# Fitting a helical minibinder to a Deinococcus cupin

A phenylalanine sits on a strand of our target, a quercetin dioxygenase-like cupin family protein from Deinococcus, with glycines and prolines close by in the sequence. What should a 67-residue minibinder offer such a surface?

Target sequence: MTRSEQPVEQLAGRTLQWLAHADSGAQATALLENVIEPGGFIPLHVHAVEELLVCVEGSGHVQLGGAVLPFRSGDTAIVPAGAVHGVVNPGPSPLRMLGFFPEARPVAEWV

Starting binder: DKEDKLARALFELARLMAAALKNPDDLEPYRAAYSRLLKSDEYSPEDKENIRRFNRNVREALKELDR

Here is the predicted structure of the unmutated complex.
Amino acid sequence: MTRSEQPVEQLAGRTLQWLAHADSGAQATALLENVIEPGGFIPLHVHAVEELLVCVEGSGHVQLGGAVLPFRSGDTAIVPAGAVHGVVNPGPSPLRMLGFFPEARPVAEWV
Amino acid sequence: DKEDKLARALFELARLMAAALKNPDDLEPYRAAYSRLLKSDEYSPEDKENIRRFNRNVREALKELDR
């Protein structure tokens, strides 16, 4: 199974695609891609597990706890389990990013 | 530095909208903050168009989160 064969979910100002997760055969990990359009964002939320964020293309900002951090192509961010976080793209170009989870069926609790 | 400031303001807008989902009687802080951004001399017309897109996305995200 390839990335292009996984369902793409269209959300407000972004697409979400589970590149690998429980429904596609993963048992211990998951990988999520968000493409966040100009003016798009991932709302503030928490996960019960740690998440690694990777900016692949474009730029934006990550809110992590009380901090707002530049998030540029090549950057990584470590989101501790239970930490409130979100992402915003205030710029003119798409922000392509990955989220990696150490469980196959991660769940978001929206704030 | 200007972009960092804008990002902070946009996260605050998102927080204010999320708070309104939990306590629906209070959209005025959101509306005031949004208006202030659009009136600011600090942002180019292109930035303001992105701020307007952000507002639309926040309003649509409310529908996605409304449970």
């Amino acid at each position: 199974m390839t990335r292009s064969e996984q369902p793409v979910e269209q959300l407000a100002g972004r697409t979400l695609q589970w590149l690998a997760h429980a429904d596609s055969g993963a048992q211990a990990t998951a990988l999520l891609e968000n493409v966040i359009e100009p003016g798009g964002f991932i709302p503030l939320h928490v996960h019960a597990v740690e998440e690694l964020l990777v900016c692949v293309e474009g730029s934006g900002h990550v809110q992590l706890g009380g901090a707002v951090l530049p998030f540029r192509s090549g950057d990584t961010a470590i989101v501790p389990a239970g930490a409130v976080h979100g992402v915003v793209n205030p710029g003119p170009s798409p922000l392509r990013m990955l989220g990696f989870f150490p469980e196959a069926r991660p769940v978001a609790e929206w704030v | 530095d200007k972009e960092d400031k804008l990002a902070r303001a946009l996260f605050e807008l998102a927080r204010l909208m999320a708070a309104a989902l939990k306590n629906p009687d209070d959209l005025e802080p959101y509306r005031a903050a949004y208006s202030r951004l659009l009136k600011s001399d600090e942002y180019s017309p292109e930035d303001k168009e992105n701020i307007r897109r952000f507002n639309r996305n926040v309003r649509e995200a409310l529908k996605e989160l409304d449970r």

Every structure and binding outcome here is a computed prediction, with no experiment behind it. Each mutant is made from the running best, initially the starting binder, which has no reliably modelled position on the target.

## L6R

Problem: Is this binder improved by L6R?

Solution: It appears not; predicted binding worsens. A leucine in helix 1 becomes a long, positively charged arginine. Neither version docks convincingly, so contacts cannot explain the loss. We keep L6.

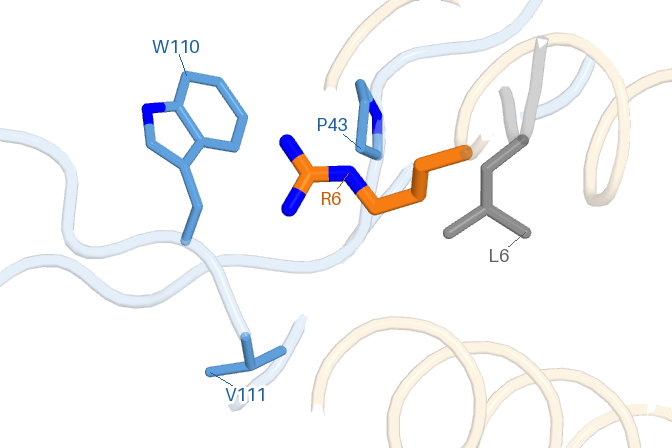
L6R near target P43, W110 and V111, with the old binder laid onto the new pose, the old side chain gray, the new one orange and target residues blue. The close-ups each come from a single predicted structure, whose polar contacts are dashed; the text follows the consensus of the predictions, so the two can differ.

## A7S and S35R

Problem: Is binding preserved in the A7S, S35R mutant?

Solution: Yes, it is predicted to be essentially preserved. Helix 1 gains a small hydroxyl group and helix 2 a positive charge, but the binder's placement remains uncertain. Neither replacement is kept.

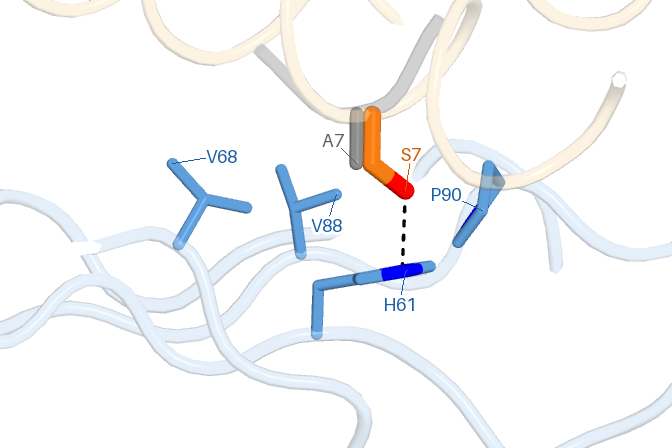
A7S with target H61, V68, V88 and P90.

## A7W

Problem: Does A7W compromise binding relative to the running best?

Solution: Yes, it compromises modelled binding. A methyl group gives way to a bulky indole. Perhaps space is limited here, though without a trustworthy pose that is a guess. Alanine stays.

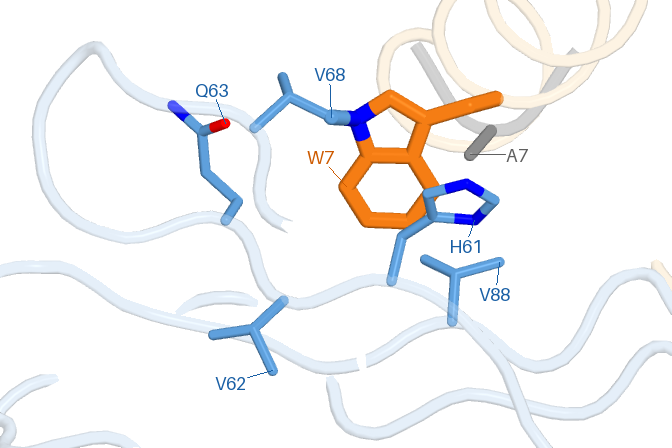
A7W with target H61, V62, Q63, V68 and V88.

## F11M

Problem: Does F11M leave binding intact?

Solution: No, it impairs predicted binding. This helix 1 position stays hydrophobic but trades a rigid ring for a flexible chain. Shape may matter, although neither complex is certain enough to show how. We keep F11.

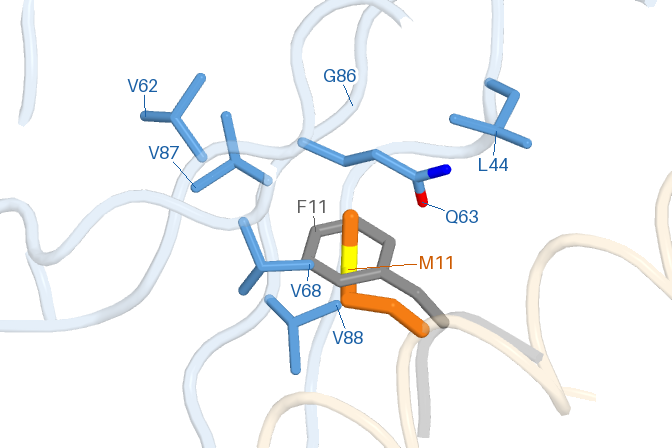
F11M with target L44, Q63, V68 and V88.

## F11Y

Problem: Is the binder improved by F11Y?

Solution: It appears not; computed binding worsens. Tyrosine retains the ring and adds a hydroxyl, so aromaticity alone seems insufficient. The docking is still unresolved, and phenylalanine stays.

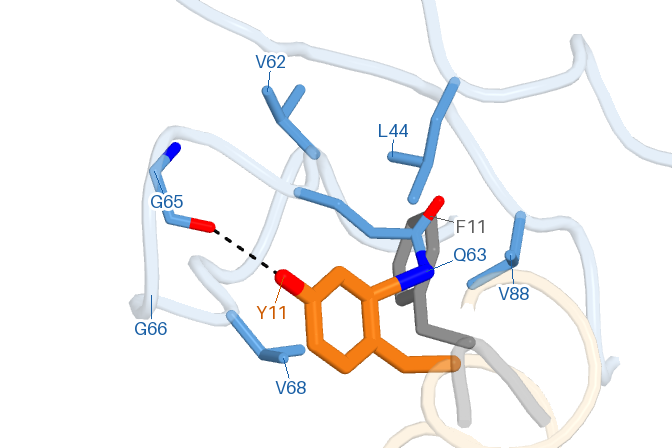
F11Y with target L44, V62, Q63, V68 and V88.

## K22F

Problem: Is binding preserved in the K22F mutant?

Solution: No, it is predicted to be reduced. Exchanging a charged lysine in helix 1 for a hydrophobic ring yields no dependable pose, leaving the cause unknown. We keep K22.

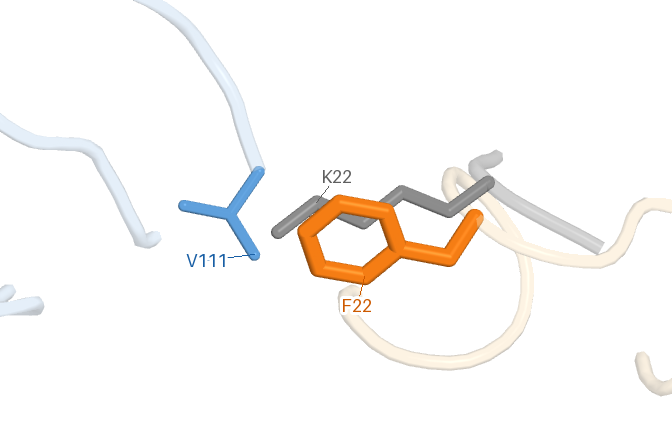
K22F near target V111, with the old binder laid onto the new pose.

## K22N and E60Q

Problem: Do K22N and E60Q compromise binding relative to the running best?

Solution: No, the mutant matches it in the prediction. Neutral amides replace a positive charge in helix 1 and a negative one in helix 3, without settling where the binder sits. Neither is carried forward.

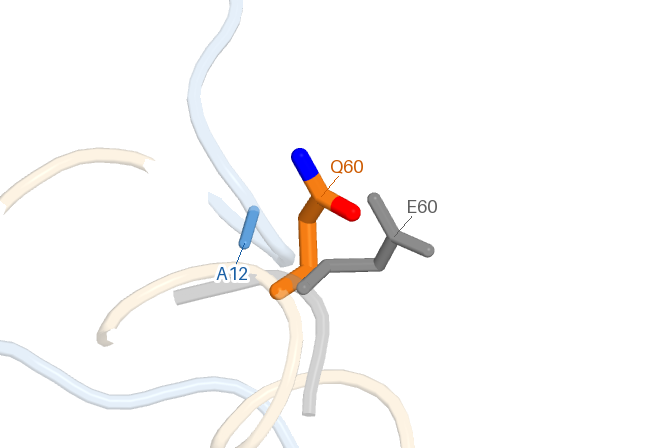
E60Q with target A12.

## A7T

Problem: Does A7T leave binding intact?

Solution: No, it is expected to impair binding. Threonine branches close to the backbone and suits helices less well than alanine. That may contribute, but we have no reliable contacts to consult. A7 remains.

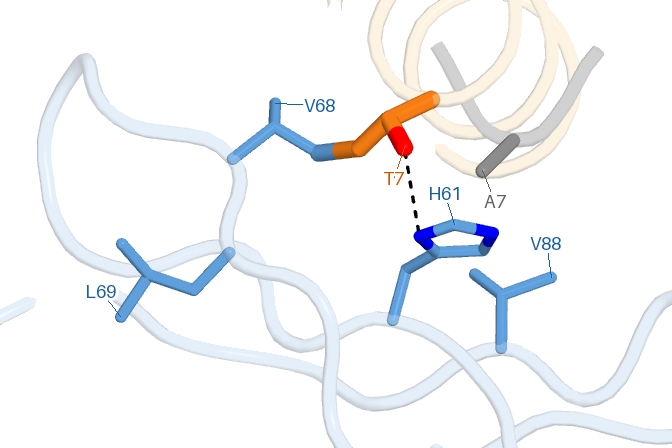
A7T with target H61, V68, L69 and V88.

## A14L

Problem: Is the binder improved by A14L?

Solution: It appears so, and the predicted gain is large. With alanine at this helix 1 position, the binder has no settled pose; with leucine, it docks with the new side chain against target F41 and L44. The longer hydrocarbon plausibly reaches a hydrophobic patch that a methyl group cannot. This mutant becomes the running best.

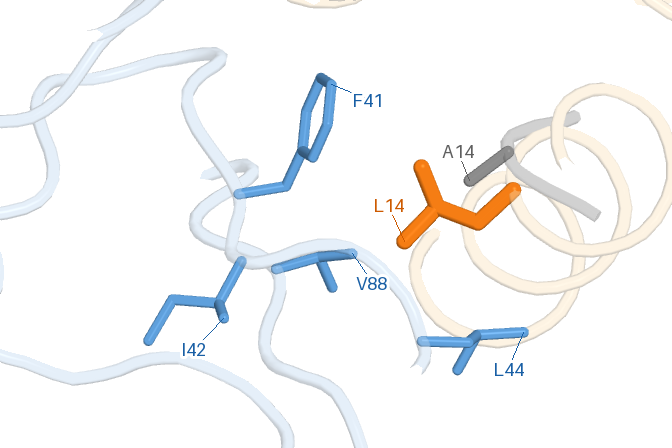
A14L with target F41, I42, L44 and V88.

## F11W and E60A

Problem: Is binding preserved in the F11W, E60A mutant?

Solution: No, modelled binding is greatly reduced. Binder F11 nestles among target L44, H61, V62, Q63, V68, G86, V87 and V88; tryptophan loses H61 and V62. Binder E60 rests against target A12, which alanine only grazes. Binder R8, L14 and F54 also lose their packing against target V68, L44 and V88, respectively.

The larger ring may wedge the surfaces apart, but we cannot separate its effect from that of E60A. Both replacements are dropped.

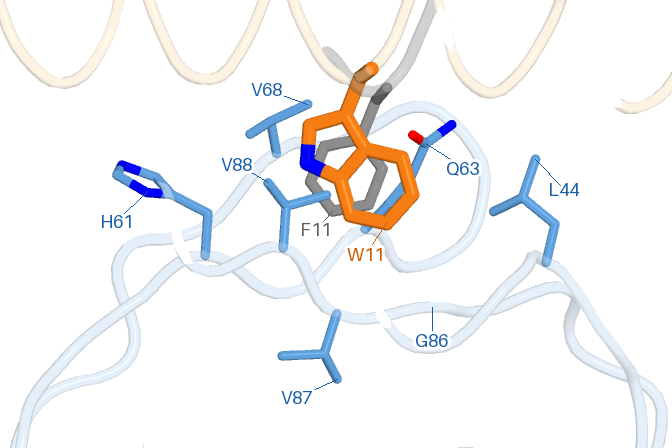
F11W with target L44, H61, Q63, V68 and V88.

## R15Y and M17L

Problem: Do R15Y and M17L compromise binding relative to the running best?

Solution: Yes, they compromise predicted binding. In helix 1, R15 only brushes target L44, whereas tyrosine lies against target L44 and Q63 and hydrogen-bonds to Q63 and the G65 backbone. However, binder M17 covers target F41 and P43, while leucine finds no lasting contact. Binder F54 also leaves target V88, and binder A61 leaves target F41.

The lost hydrophobic packing may outweigh the new hydrogen bonds. Neither replacement is kept.

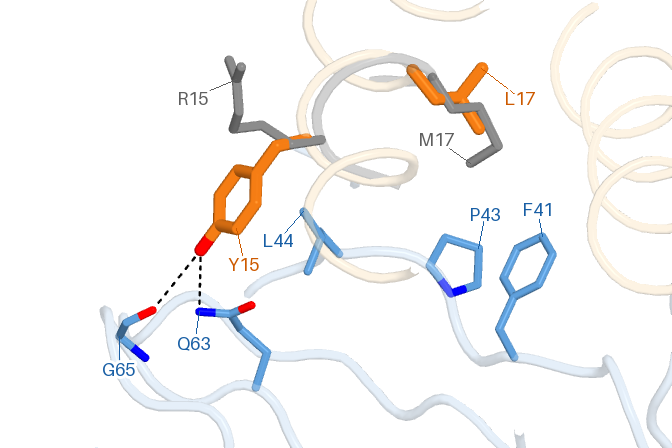
R15Y and M17L with target F41, P43, L44, Q63 and G65.

## A7V

Problem: Does A7V leave binding intact?

Solution: No, computed binding is impaired. Valine, like alanine, touches target H61, but binder D4 loses its hydrogen bond to that histidine, and binder L6 and L10 come away from target P90. A new contact between binder K22 and target V111 does not compensate.

Alongside tryptophan, threonine and the tolerated serine, this suggests that position 7 needs a small, unbranched side chain. We keep alanine.

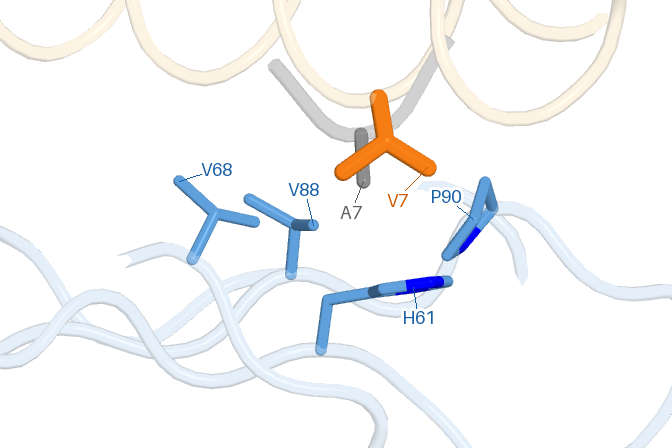
A7V with target H61, V68, V88 and P90.

## D4E and I51L

Problem: Is the binder improved by D4E and I51L?

Solution: It appears so; predicted binding strengthens. In helix 1, D4 hydrogen-bonds to target H61, while the longer glutamate hardly meets it. Position 51 in helix 3 has no persistent target contact before or after. The gains lie elsewhere: binder D1 forms a salt bridge with target R72, binder E3 meets target P90, and binder L10 meets target V88. Meanwhile, binder F54 and E64 lose target V88 and A12, respectively.

The helices may settle differently, though neither replacement can be credited alone. Both join A14L in the running best.

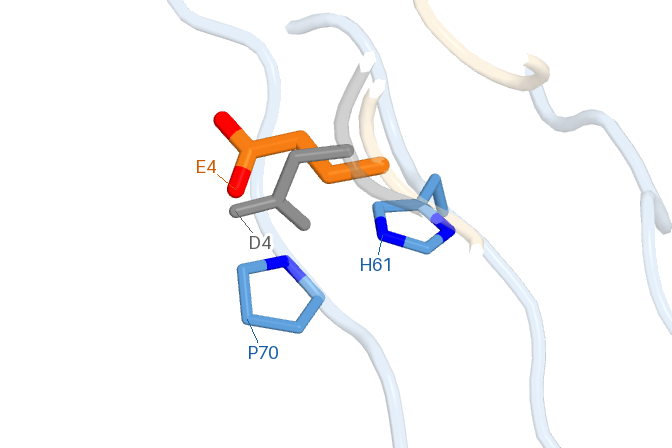
D4E with target H61 and P70.

## F54V

Problem: Is binding preserved in the F54V mutant?

Solution: No, it is reduced in the model. From helix 3, both side chains contact target G39 and F41. Valine adds target P90, and binder R53 gains target P38. Yet binder D1 loses its salt bridge, binder E3 leaves target P90, and binder N50 loses its hydrogen bond to the target N89 backbone.

A broad ring probably covers the glycine and phenylalanine better than valine does. F54 stays.

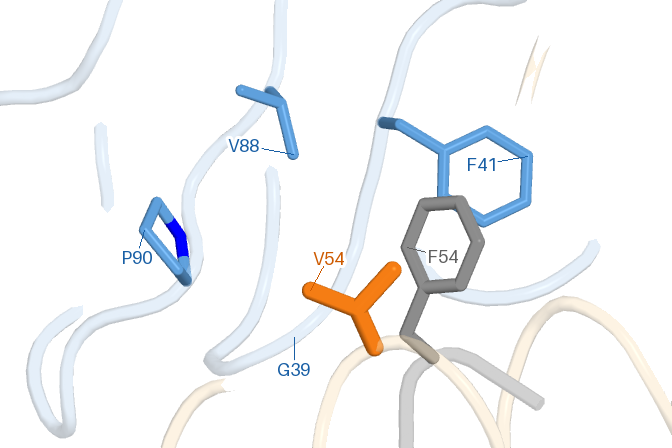
F54V with target G39, F41, V88 and P90.

## F11V and N57V

Problem: Do F11V and N57V compromise binding relative to the running best?

Solution: Yes, predicted binding suffers severely. Of the broad patch beneath binder F11, valine reaches only target Q63 and V68. In helix 3, N57 touches target A12 and F41 and hydrogen-bonds to the backbone of target G13 and G39. Valine lies against target G13, G39, G40 and F41, but its side chain cannot form those bonds.

The pose shifts, and binder D1, E3 and L10 lose target R72, P90 and V88, respectively. Either replacement could be responsible, and both are dropped.

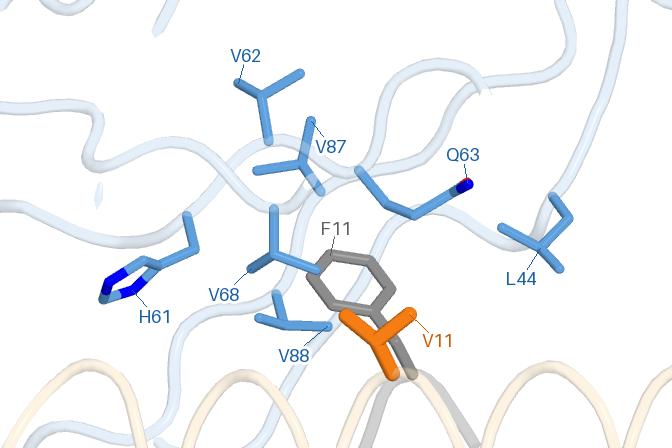
F11V with target H61, V62, Q63, V68 and V88.

## E3A and A20T

Problem: Do E3A and A20T leave binding intact?

Solution: No, they impair modelled binding. In helix 1, E3 leans on target P90, whereas alanine merely skims target H61. Position 20 holds no stable contact in either form. Binder F54 regains target V88, but binder D1 loses its salt bridge and binder N50 its bond to target N89.

Glutamate's length may help seat this end of the helix, although threonine could also disturb the fold. Neither replacement is kept.

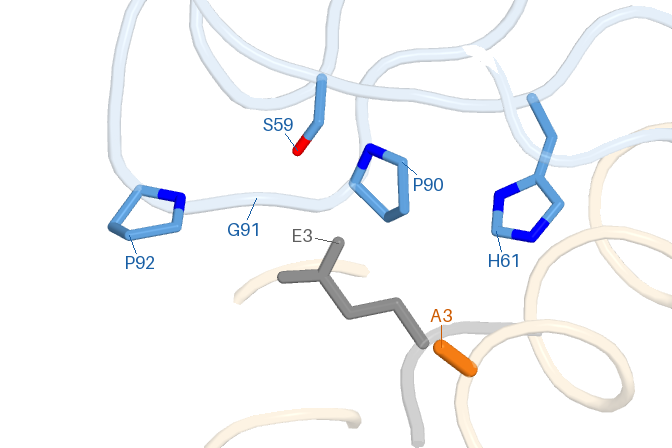
E3A with target S59, H61, P90, G91 and P92.

## K5I and A18S

Problem: Is the binder improved by K5I and A18S?

Solution: It appears not; predicted binding hardly changes. Both lie in helix 1, where neither lysine nor isoleucine at position 5 consistently meets the target. Binder A18 grazes target V111, and serine also grazes target L44. Binder K22 gains packing against V111. These positions seem peripheral, and the running best stands.

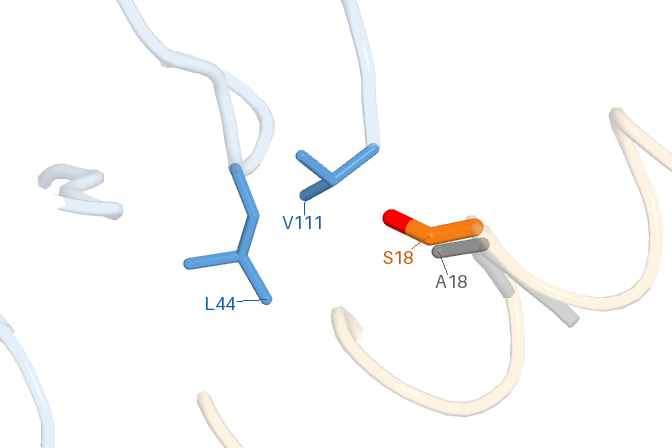
A18S with target L44 and V111.

## R8K and L10M

Problem: Is binding preserved in the R8K, L10M mutant?

Solution: Yes, computed binding is essentially preserved. These helix 1 replacements conserve both chemistry and partners: position 8 still rests on target V68, and position 10 on target V88 and P90. Binder D1 loses its salt bridge and binder N50 its bond to target N89. In possible compensation, binder A7 meets target P90, while binder N50 and R53 hydrogen-bond to the backbone of target G39 and P38, respectively. The running best is unchanged.

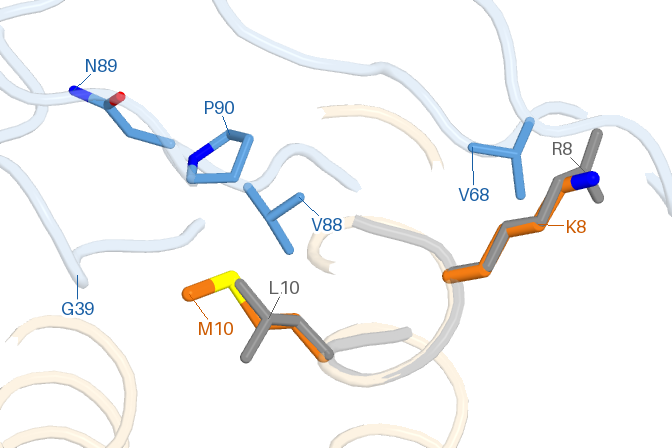
L10M and R8K with target G39, V68, V88, N89 and P90.

## The resulting binder

The best design overall carries D4E, A14L and I51L. It has a confidently modelled interface and is predicted to bind far better than the start.

Final binder: DKEEKLARALFELLRLMAAALKNPDDLEPYRAAYSRLLKSDEYSPEDKENLRRFNRNVREALKELDR

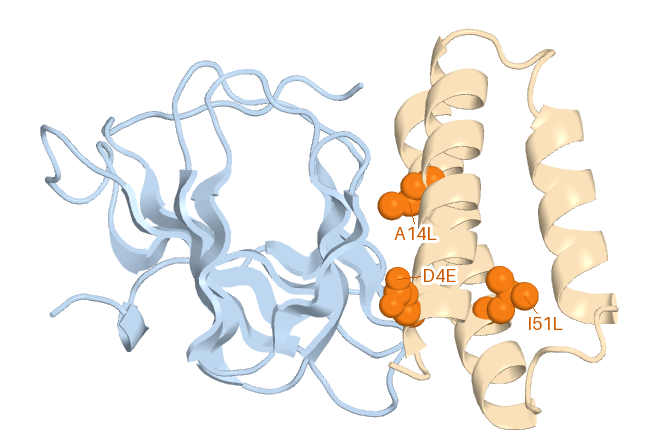
The whole complex, with the target pale blue, the binder pale orange and the side chains changed by D4E, A14L and I51L as orange spheres.

## What does this target want?

The predictions favor hydrophobic cover for target F41, supplied by binder L14, M17, F54 and V58. Leucine at 14 has the clearest support, and phenylalanine outperforms valine at 54. They also favor phenylalanine at binder position 11, spanning the target strands that bear H61 and V88, and a small residue at 7, against target H61.

Around this core, the favored design reaches the target backbone with asparagines: binder N57 bonds to G13 and G39, and binder N50 to N89, P90 and G91. Binder E3, L6 and L10 cover target P90. The salt bridge from binder D1 to target R72 appears dispensable when other contacts form, and conservative replacements at 8 and 10 are tolerated together.

The predictions argue against bulky or branched residues at 7 and against methionine or tyrosine at 11. Paired replacements also counsel caution about resizing binder F11, shortening E3 or M17, or removing the amide of N57.